# Editing an antibody Fv against a YdhG-like domain-containing protein

Target, from Alphaproteobacteria: MDFATAEQIGAMIEEIVAAAAPSAKGRAMYGGRVFEMEAGNPKTLFAGFFVYDGHASLEFSHGARFEDPAGHLEGKGKHRRHVKLRTAEDVEAKDVAGFMAQAVRLATEPA

Starting Fv: VH: QVQLVQSGAEVKKPGASVKVSCKAFGYTFLFYAIHWVRQAPGQGLEWVGWIIGNSGETNYAQKFQGRVTMTRDTSISTAYMELSRLRSDDTAVYYCARLGYGEIARDIWGQGTMVTVSS VL: DIQMTQSPSSVSASVGDRVTIACRASESIHDNLNWYQQRPGKAPQLLIYAADLLKSGVPSRFSGSGSGTDFTLTINSLQPEDFATYYCQQNLDEPLTFGGGTKLEIK

Structure prediction before any mutation:
């Protein structure tokens, strides 16, 4: 994927996070961005955005608990799921806003 | 094919500086961080810090703050780590690595650069 | 800083054995735990990420488990090429920190 597309997708993700969780904070990690429900508290990390040569990946810490009727989530871990994004249109087509709302809801639930 | 190739071994005296290079092949350097990890002889692994290919943003472990400088040259897909005011306990193999986080972990390690600090 | 305590520091075992290596974090790291293998004279190689996910190409005899503070690497049916030092590493928070290592020696 080209750099301009990766930056466009990243900006769309930042806007979606800001809308879903206005108090959440992004920071740099592993060459990508991770989002914490409480700034400076790594235990509240709920999502991360990483760019690779062929696609970007949006990682969800609790994605295994998501409703995903269209089957957009990938991954085999006990907790984590991700969605692969190759174009800006994928952000809407793969329901990133819907997944982010679920991520925020789960991150704000009592343990 | 994807790889990281580091500069050769260095022998330095205490008080000197060393600059190790790490050239990336086969992937888009701008998208990733390059991490630096060192290993003293017979010891475990110690994280030094990272630099982001695109922005040049850095983060250093507190232990190295003030002595380490990480830079990059995006035109040749190369990251650098410079460690100053060397002392004997800086003797180690220094690795550069592209470390992954998410479900698609694509860790790539350089071959390592031995830095020996001796009087 | 998040401290990682790894045990045992060394283990001797025979080919075909099942070996278990433990790693404990000083505070909860959820599933932010990697396992690395380091053969003598070589760079570390990622085996397992997110506590229980095998990196592509890693033999299925390797498995990881755990969440929170207590994690385990298991090698089923140990092979001669598994002689190496194994490190756990947390990637929840910076500085990234590694366990002290477990040297696996094959009898």
């Amino acid at each position: 994927m080209d750099f301009a597309t990766a930056e466009q997708i990243g900006a769309m993700i930042e806007e979606i996070v800001a809308a879903a969780a206005p108090s959440a904070k992004g920071r740099a990690m592993y060459g990508g961005r991770v989002f914490e429900m409480e700034a400076g508290n790594p235990k509240t990390l709920f999502a991360g955005f990483f760019v690779y040569d062929g696609h970007a990946s949006l990682e969800f810490s609790h994605g295994a608990r998501f409703e995903d009727p269209a089957g957009h989530l990938e991954g085999k871990g006990k907790h984590r799921r991700h969605v692969k994004l190759r174009t800006a249109e994928d952000v809407e087509a793969k329901d990133v806003a819907g997944f982010m709302a679920q991520a925020v809801r789960l991150a704000t639930e009592p343990a | 094919q994807v790889q990281l190739v580091q500069s050769g071994a260095e022998v330095k005296k205490p008080g000197a500086s060393v600059k190790v290079s790490c050239k990336a092949f086969g992937y888009t350097f701008l998208f990733y961080a390059i991490h630096w990890v060192r290993q003293a002889p017979g010891q475990g692994l110690e994280w030094v810090g990272w630099i982001i290919g695109n922005s040049g943003e850095t983060n250093y472990a507190q232990k190295f703050q003030g002595r380490v400088t990480m830079t990059r040259d995006t035109s040749i897909s190369t990251a650098y780590m410079e460690l100053s005011r060397l002392r004997s306990d800086d003797t180690a193999v220094y690795y550069c690595a592209r470390l992954g986080y998410g479900e698609i972990a694509r860790d790539i390690w350089g071959q390592g650069t031995m830095v020996t600090v001796s009087s | 800083d998040i401290q990682m305590t790894q045990s045992p520091s060394s283990v001797s075992a025979s080919v075909g054995d099942r070996v278990t290596i433990a790693c404990r974090a000083s505070e909860s790291i959820h599933d932010n735990l990697n396992w690395y293998q380091q053969r003598p004279g070589k760079a570390p190689q990622l085996l397992i990420y997110a506590a229980d996910l095998l990196k592509s190409g890693v033999p299925s005899r390797f498995s990881g488990s755990g969440s929170g503070t207590d994690f385990t690497l298991t090698i089923n049916s140990l092979q001669p090429e598994d002689f190496a030092t194994y490190y756990c590493q947390q990637n929840l928070d910076e500085p990234l920190t590694f366990g002290g290592g477990t040297k696996l020696e094959i009898k």

The site spans strand residues Phe50, Tyr52, His55, Glu59, His82 and Lys84, helical Phe3, and loops bearing Tyr30, Pro42, Lys43, Asp53 and Arg80. Binder residues are marked VH or VL, and unmarked residues are the target's. Numbering runs sequentially along each chain. All structures and binding effects here are computed, not measured. Each variant is compared with its parent, the best design so far.

## 1. VH I104Y + VL L53E

VH I104Y + VL L53E leaves the prediction about level. VH Tyr104 keeps isoleucine's contact with Tyr52, reaches His55 and hydrogen-bonds to His82 and Lys84. VL Glu53 trades packing on Lys76 for a bond to the Gly77 backbone. The added bonds bring no net benefit, and neither edit is kept.

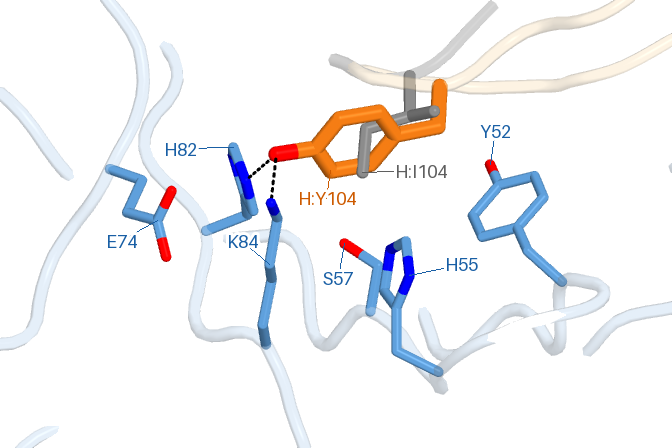
VH I104Y near Tyr52, His82 and Lys84, with the old side chain gray, the new one orange and target residues blue. Dashes in these pictures mark polar contacts in a single prediction; the description keeps to bonds found in a majority of the models.

## 2. VH Y101A + VL D31G

VH Y101A + VL D31G is expected to be a much weaker binder. In the parent, VH Tyr101 lies against Tyr30 and Phe50, while VL Asp31 forms a salt bridge with Arg80. The variant cannot be placed reliably, but stripping both side chains plausibly costs aromatic packing and charge pairing.

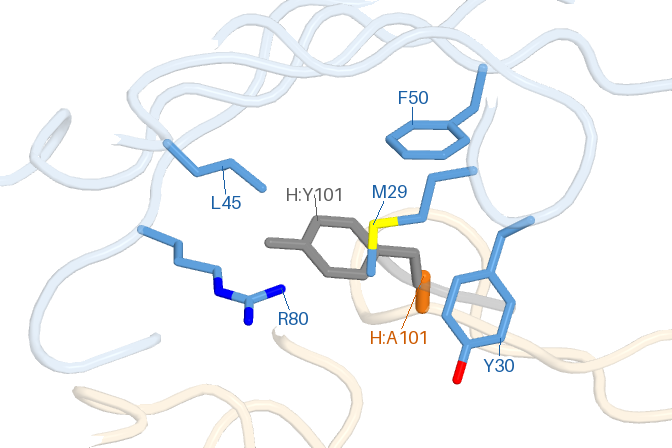
VH Y101A overlaid on the parent's pose, near Tyr30 and Phe50.

## 3. VH L99I + VH E103Q

VH L99I + VH E103Q comes out behind in the prediction. The parent's VH Leu99 touches Tyr30, and VH Glu103 bonds to Glu59 through its backbone. Glutamine should ease repulsion between the two glutamates, but without a trustworthy pose the setback stays unexplained.

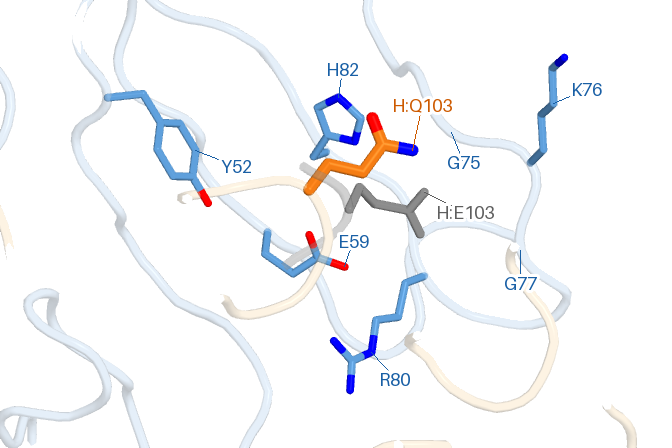
VH E103Q overlaid on the parent's pose, near Glu59, Arg80 and His82.

## 4. VH F31M + VH Y32W

With VH F31M + VH Y32W, the modelled interface deteriorates sharply. VH Phe31 originally nestles among Phe3, Val51 and Tyr52, while VH Tyr32 meets Tyr52 and bonds to the Asp53 backbone. The new arrangement is uncertain; a flexible chain and a bulkier ring may fit this patch poorly.

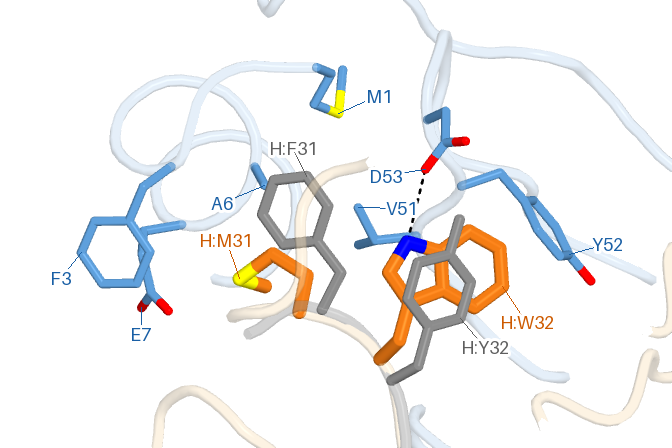
VH F31M + VH Y32W beside Phe3, Val51, Tyr52 and Asp53.

## 5. VH E103T + VL D31Y

VH E103T + VL D31Y falls far behind in the prediction. Both original carboxylates lie against Arg80, so removing them may leave its positive charge poorly compensated. No dependable pose is available to check this.

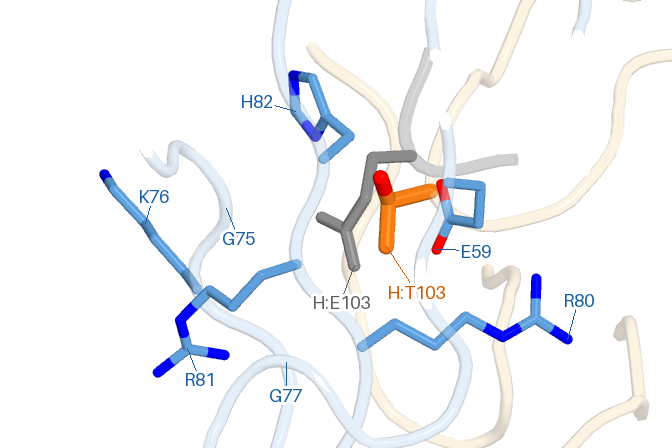
VH E103T overlaid on the parent's pose, near Glu59, Arg80 and His82.

## 6. VL H30F

VL H30F makes little difference to predicted binding. The ring leaves His62 and His79 for Lys43, apparently exchanging one contact patch for a comparable one. The starting design remains the parent.

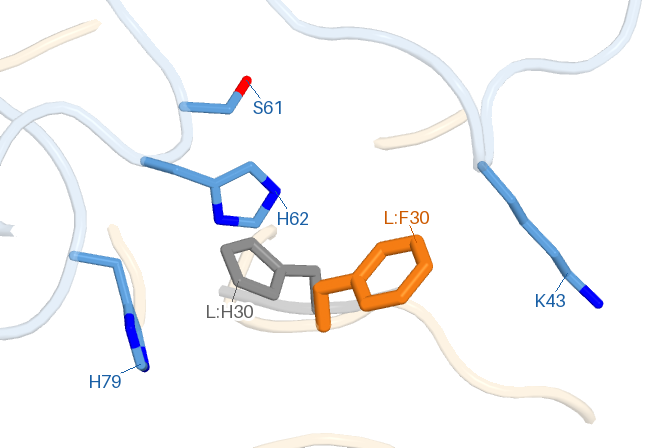
VL H30F among Lys43, His62 and His79.

## 7. VH I104E

VH I104E is expected to be a stronger binder. Where isoleucine touches only Tyr52, glutamate also lies along His55 and forms a salt bridge with Lys84. It probably succeeds by preserving the packing while adding a complementary charge, which the tyrosine of variant 1 lacks. The edit is carried forward.

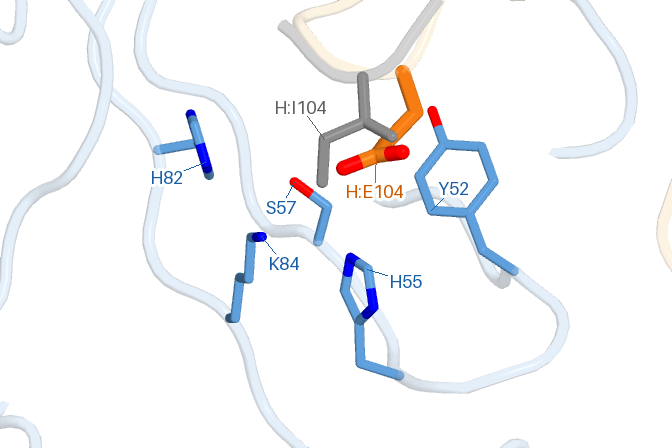
VH I104E beside Tyr52, His55 and Lys84.

## 8. VH E103D + VL D93T

VH E103D + VL D93T roughly ties with the parent in the prediction. VH Asp103 retains the backbone bond to Glu59 and adds a hydrogen bond to His82. VL Thr93 touches Pro42 as aspartate does, while VL Glu27 loses its salt bridge to Lys43. A shorter acid seems tolerable at VH 103, but neither edit is kept.

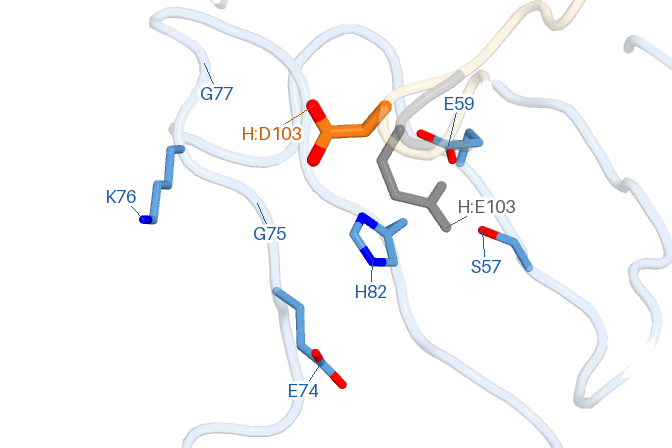
VH E103D near Glu59 and His82.

## 9. VH R106E + VL H30F

With VH R106E + VL H30F, the modelled interface improves. VL Phe30 again shifts from His62 and His79 to Lys43, and neither residue at VH 106 holds a steady target contact. Since VL H30F alone is neutral on an earlier parent, the charge reversal may help indirectly, through loop shape or longer-range electrostatics. The contacts do not settle this. Both edits are kept.

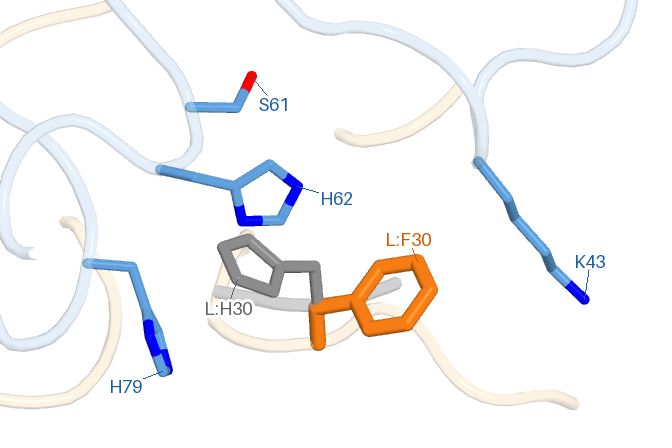
VL H30F near Lys43, Ser61, His62 and His79.

## 10. VH F31M + VH A33T

VH F31M + VH A33T is expected to bind more weakly. VH Met31 gives up Tyr52 and Asp53 for Met1 and Asp2. VH Thr33 bonds to the backbone of Gly31, a residue alanine only grazes, but VH Thr28 loses its bonds to Asp53. Together with variant 4, this suggests that the phenyl ring helps seat the loop.

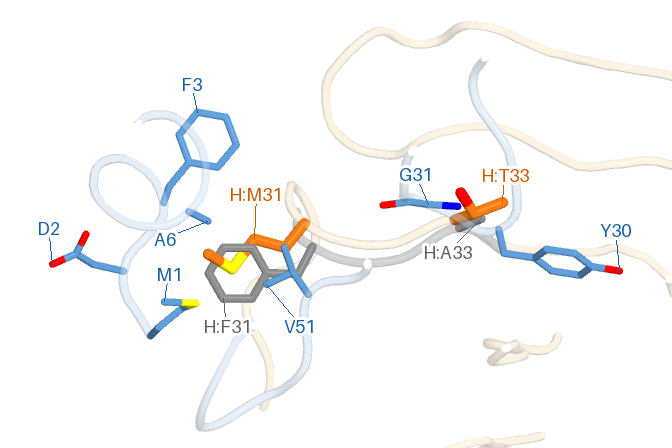
VH F31M + VH A33T near Met1, Phe3, Gly31 and Val51.

## 11. VL N91V

VL N91V comes out behind in the prediction. Valine still touches Tyr30 but cannot make asparagine's side-chain hydrogen bond, the likely cost. VH Glu104 also loses contacts with Ser57 and His82.

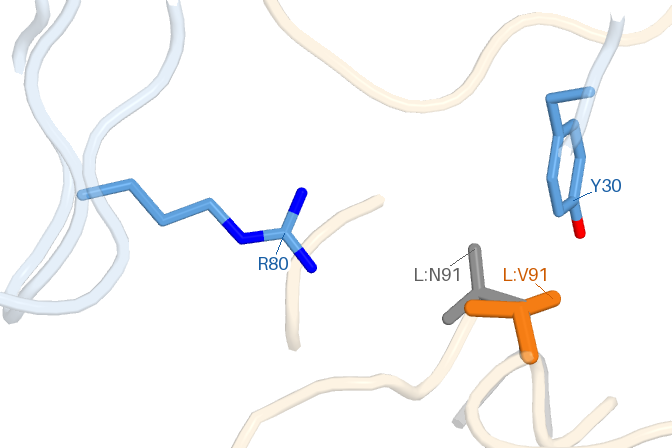
VL N91V beside Tyr30 and Arg80.

## 12. VH Y32P + VH Y101F

VH Y32P + VH Y101F makes the modelled interface deteriorate. VH Pro32 abandons Tyr52 and Asp53 and only brushes Val51, while VH Thr28 again loses Asp53. VH Phe101 retains Tyr30 and Phe50 but drops Met29 and Arg80. Proline may disrupt its loop, though the two effects cannot be separated.

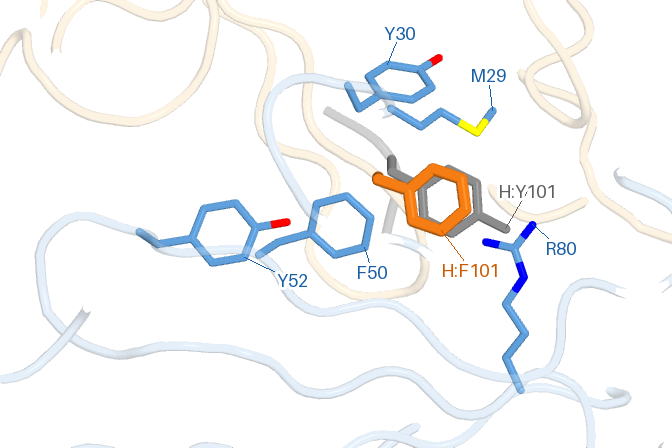
VH Y101F among Tyr30, Phe50 and Tyr52.

## 13. VL L92F + VL E94L

VL L92F + VL E94L comes out ahead in the prediction. VL Phe92 covers Pro42 and Lys43 as leucine does, perhaps more fully with its broad ring. VL Leu94 loses glutamate's glancing contact with Met29, while VH Trp50 gains packing on Met29 and Tyr30. Either edit could be responsible, and both join the parent.

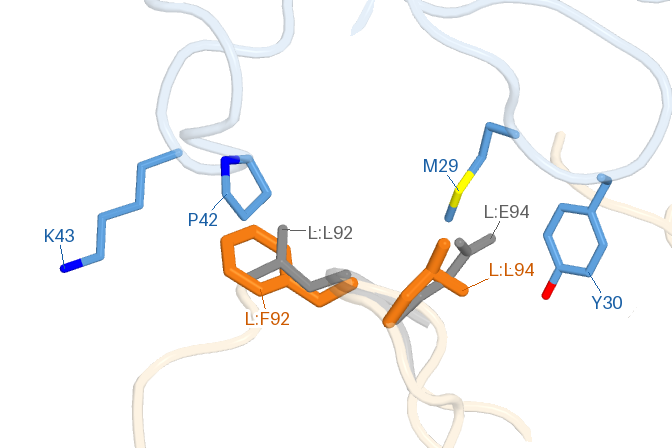
VL L92F + VL E94L near Met29, Tyr30, Pro42 and Lys43.

## 14. VL N32D + VL A51V

VL N32D + VL A51V improves the modelled interface. VL Asp32 turns a hydrogen bond with Arg80 into a salt bridge, as VL Asp31 loses its own. VL Phe30 moves onto His62 and His79. VL 51 has no steady target contact before or after, so a better-placed charge is the likelier explanation, though it is not isolated. Both edits are kept.

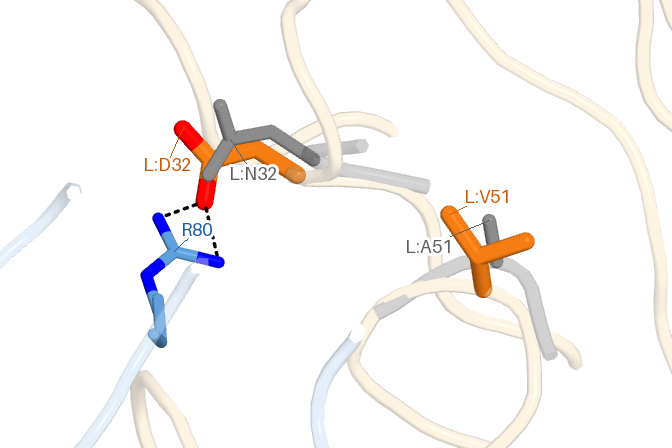
VL N32D + VL A51V with Arg80.

## 15. VH A33W + VL N91V

VH A33W + VL N91V is expected to be a far weaker binder. Alanine touches only Tyr30, whereas VH Trp33 spreads from Ala28 to Gly32. Meanwhile VH His35, VH Trp50 and VH Ile52 all lose Tyr30, suggesting that the indole crowds its pocket. VL Val91, already unfavorable alone, now bonds to Tyr30 through the backbone.

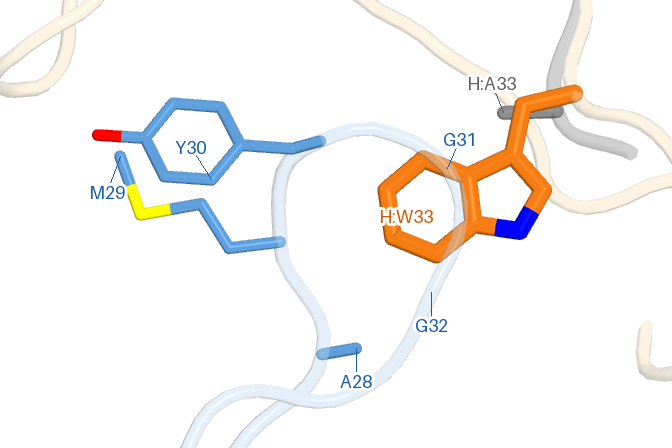
VH A33W beside Met29, Tyr30 and Gly31.

## 16. VH Y27L + VL L53E

VH Y27L + VL L53E lands far behind in the prediction. VH 27 only skims Asp53 with either side chain. As in variant 1, VL Glu53 leaves Lys76 and bonds to the Gly77 backbone, here also losing its packing on Gly77. These modest changes do not explain so large a drop; VH Tyr27 may support its own loop.

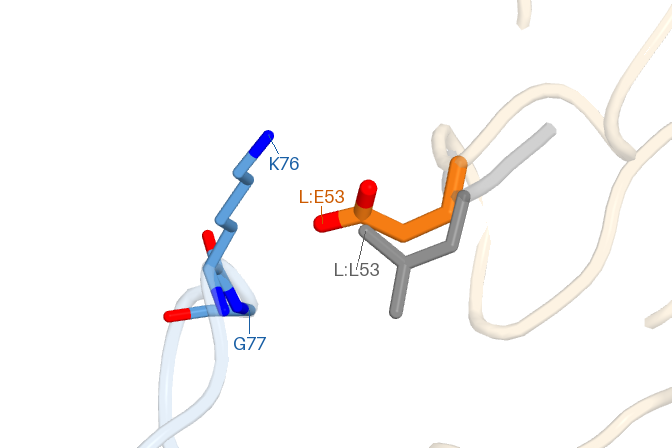
VL L53E beside Lys76 and Gly77.

## The resulting design

Variant 14 is the overall best and is predicted to bind far better than the start. It carries VH I104E + R106E and VL H30F + N32D + A51V + L92F + E94L.

Its sequence: VH: QVQLVQSGAEVKKPGASVKVSCKAFGYTFLFYAIHWVRQAPGQGLEWVGWIIGNSGETNYAQKFQGRVTMTRDTSISTAYMELSRLRSDDTAVYYCARLGYGEEAEDIWGQGTMVTVSS VL: DIQMTQSPSSVSASVGDRVTIACRASESIFDDLNWYQQRPGKAPQLLIYAVDLLKSGVPSRFSGSGSGTDFTLTINSLQPEDFATYYCQQNFDLPLTFGGGTKLEIK

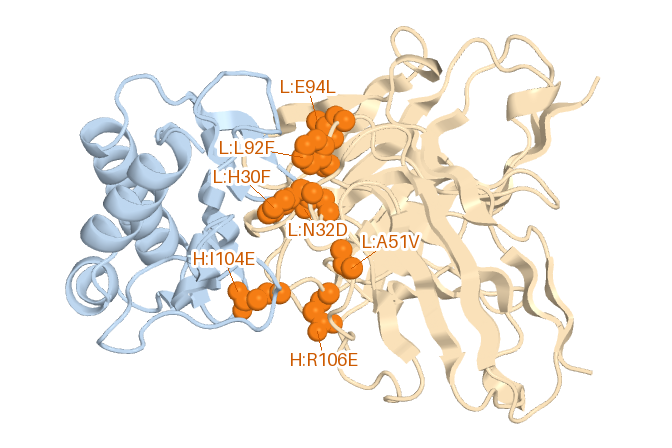
The whole complex, with the target pale blue, the binder pale orange and side chains that differ from the start as orange spheres.

## What the target wants

The predictions favor a snug pocket around Tyr30, with a small residue at VH 33, rings at VH 35, 50 and 101, and a hydrogen-bonding asparagine at VL 91. They also favor keeping VH Phe31 and VH Tyr32 against Tyr52, with VH Thr28 bonded to Asp53.

Acids suit the site's basic residues: glutamate at VH 104 for Lys84, the only gain traced to a single edit, aspartate at VL 32 for Arg80, and an acid at VH 103 despite nearby Glu59. The favored design also lays hydrophobic side chains on the target's loops, with VL Phe92 on Pro42, VL Phe30 on His62 and His79, and VL Leu53 on Lys76.

The predictions disfavor valine at VL 91. On the less direct evidence of paired edits, they also argue against crowding Tyr30, removing the aromatic rings at VH 31, 32 and 101, and stripping negative charge from around Arg80.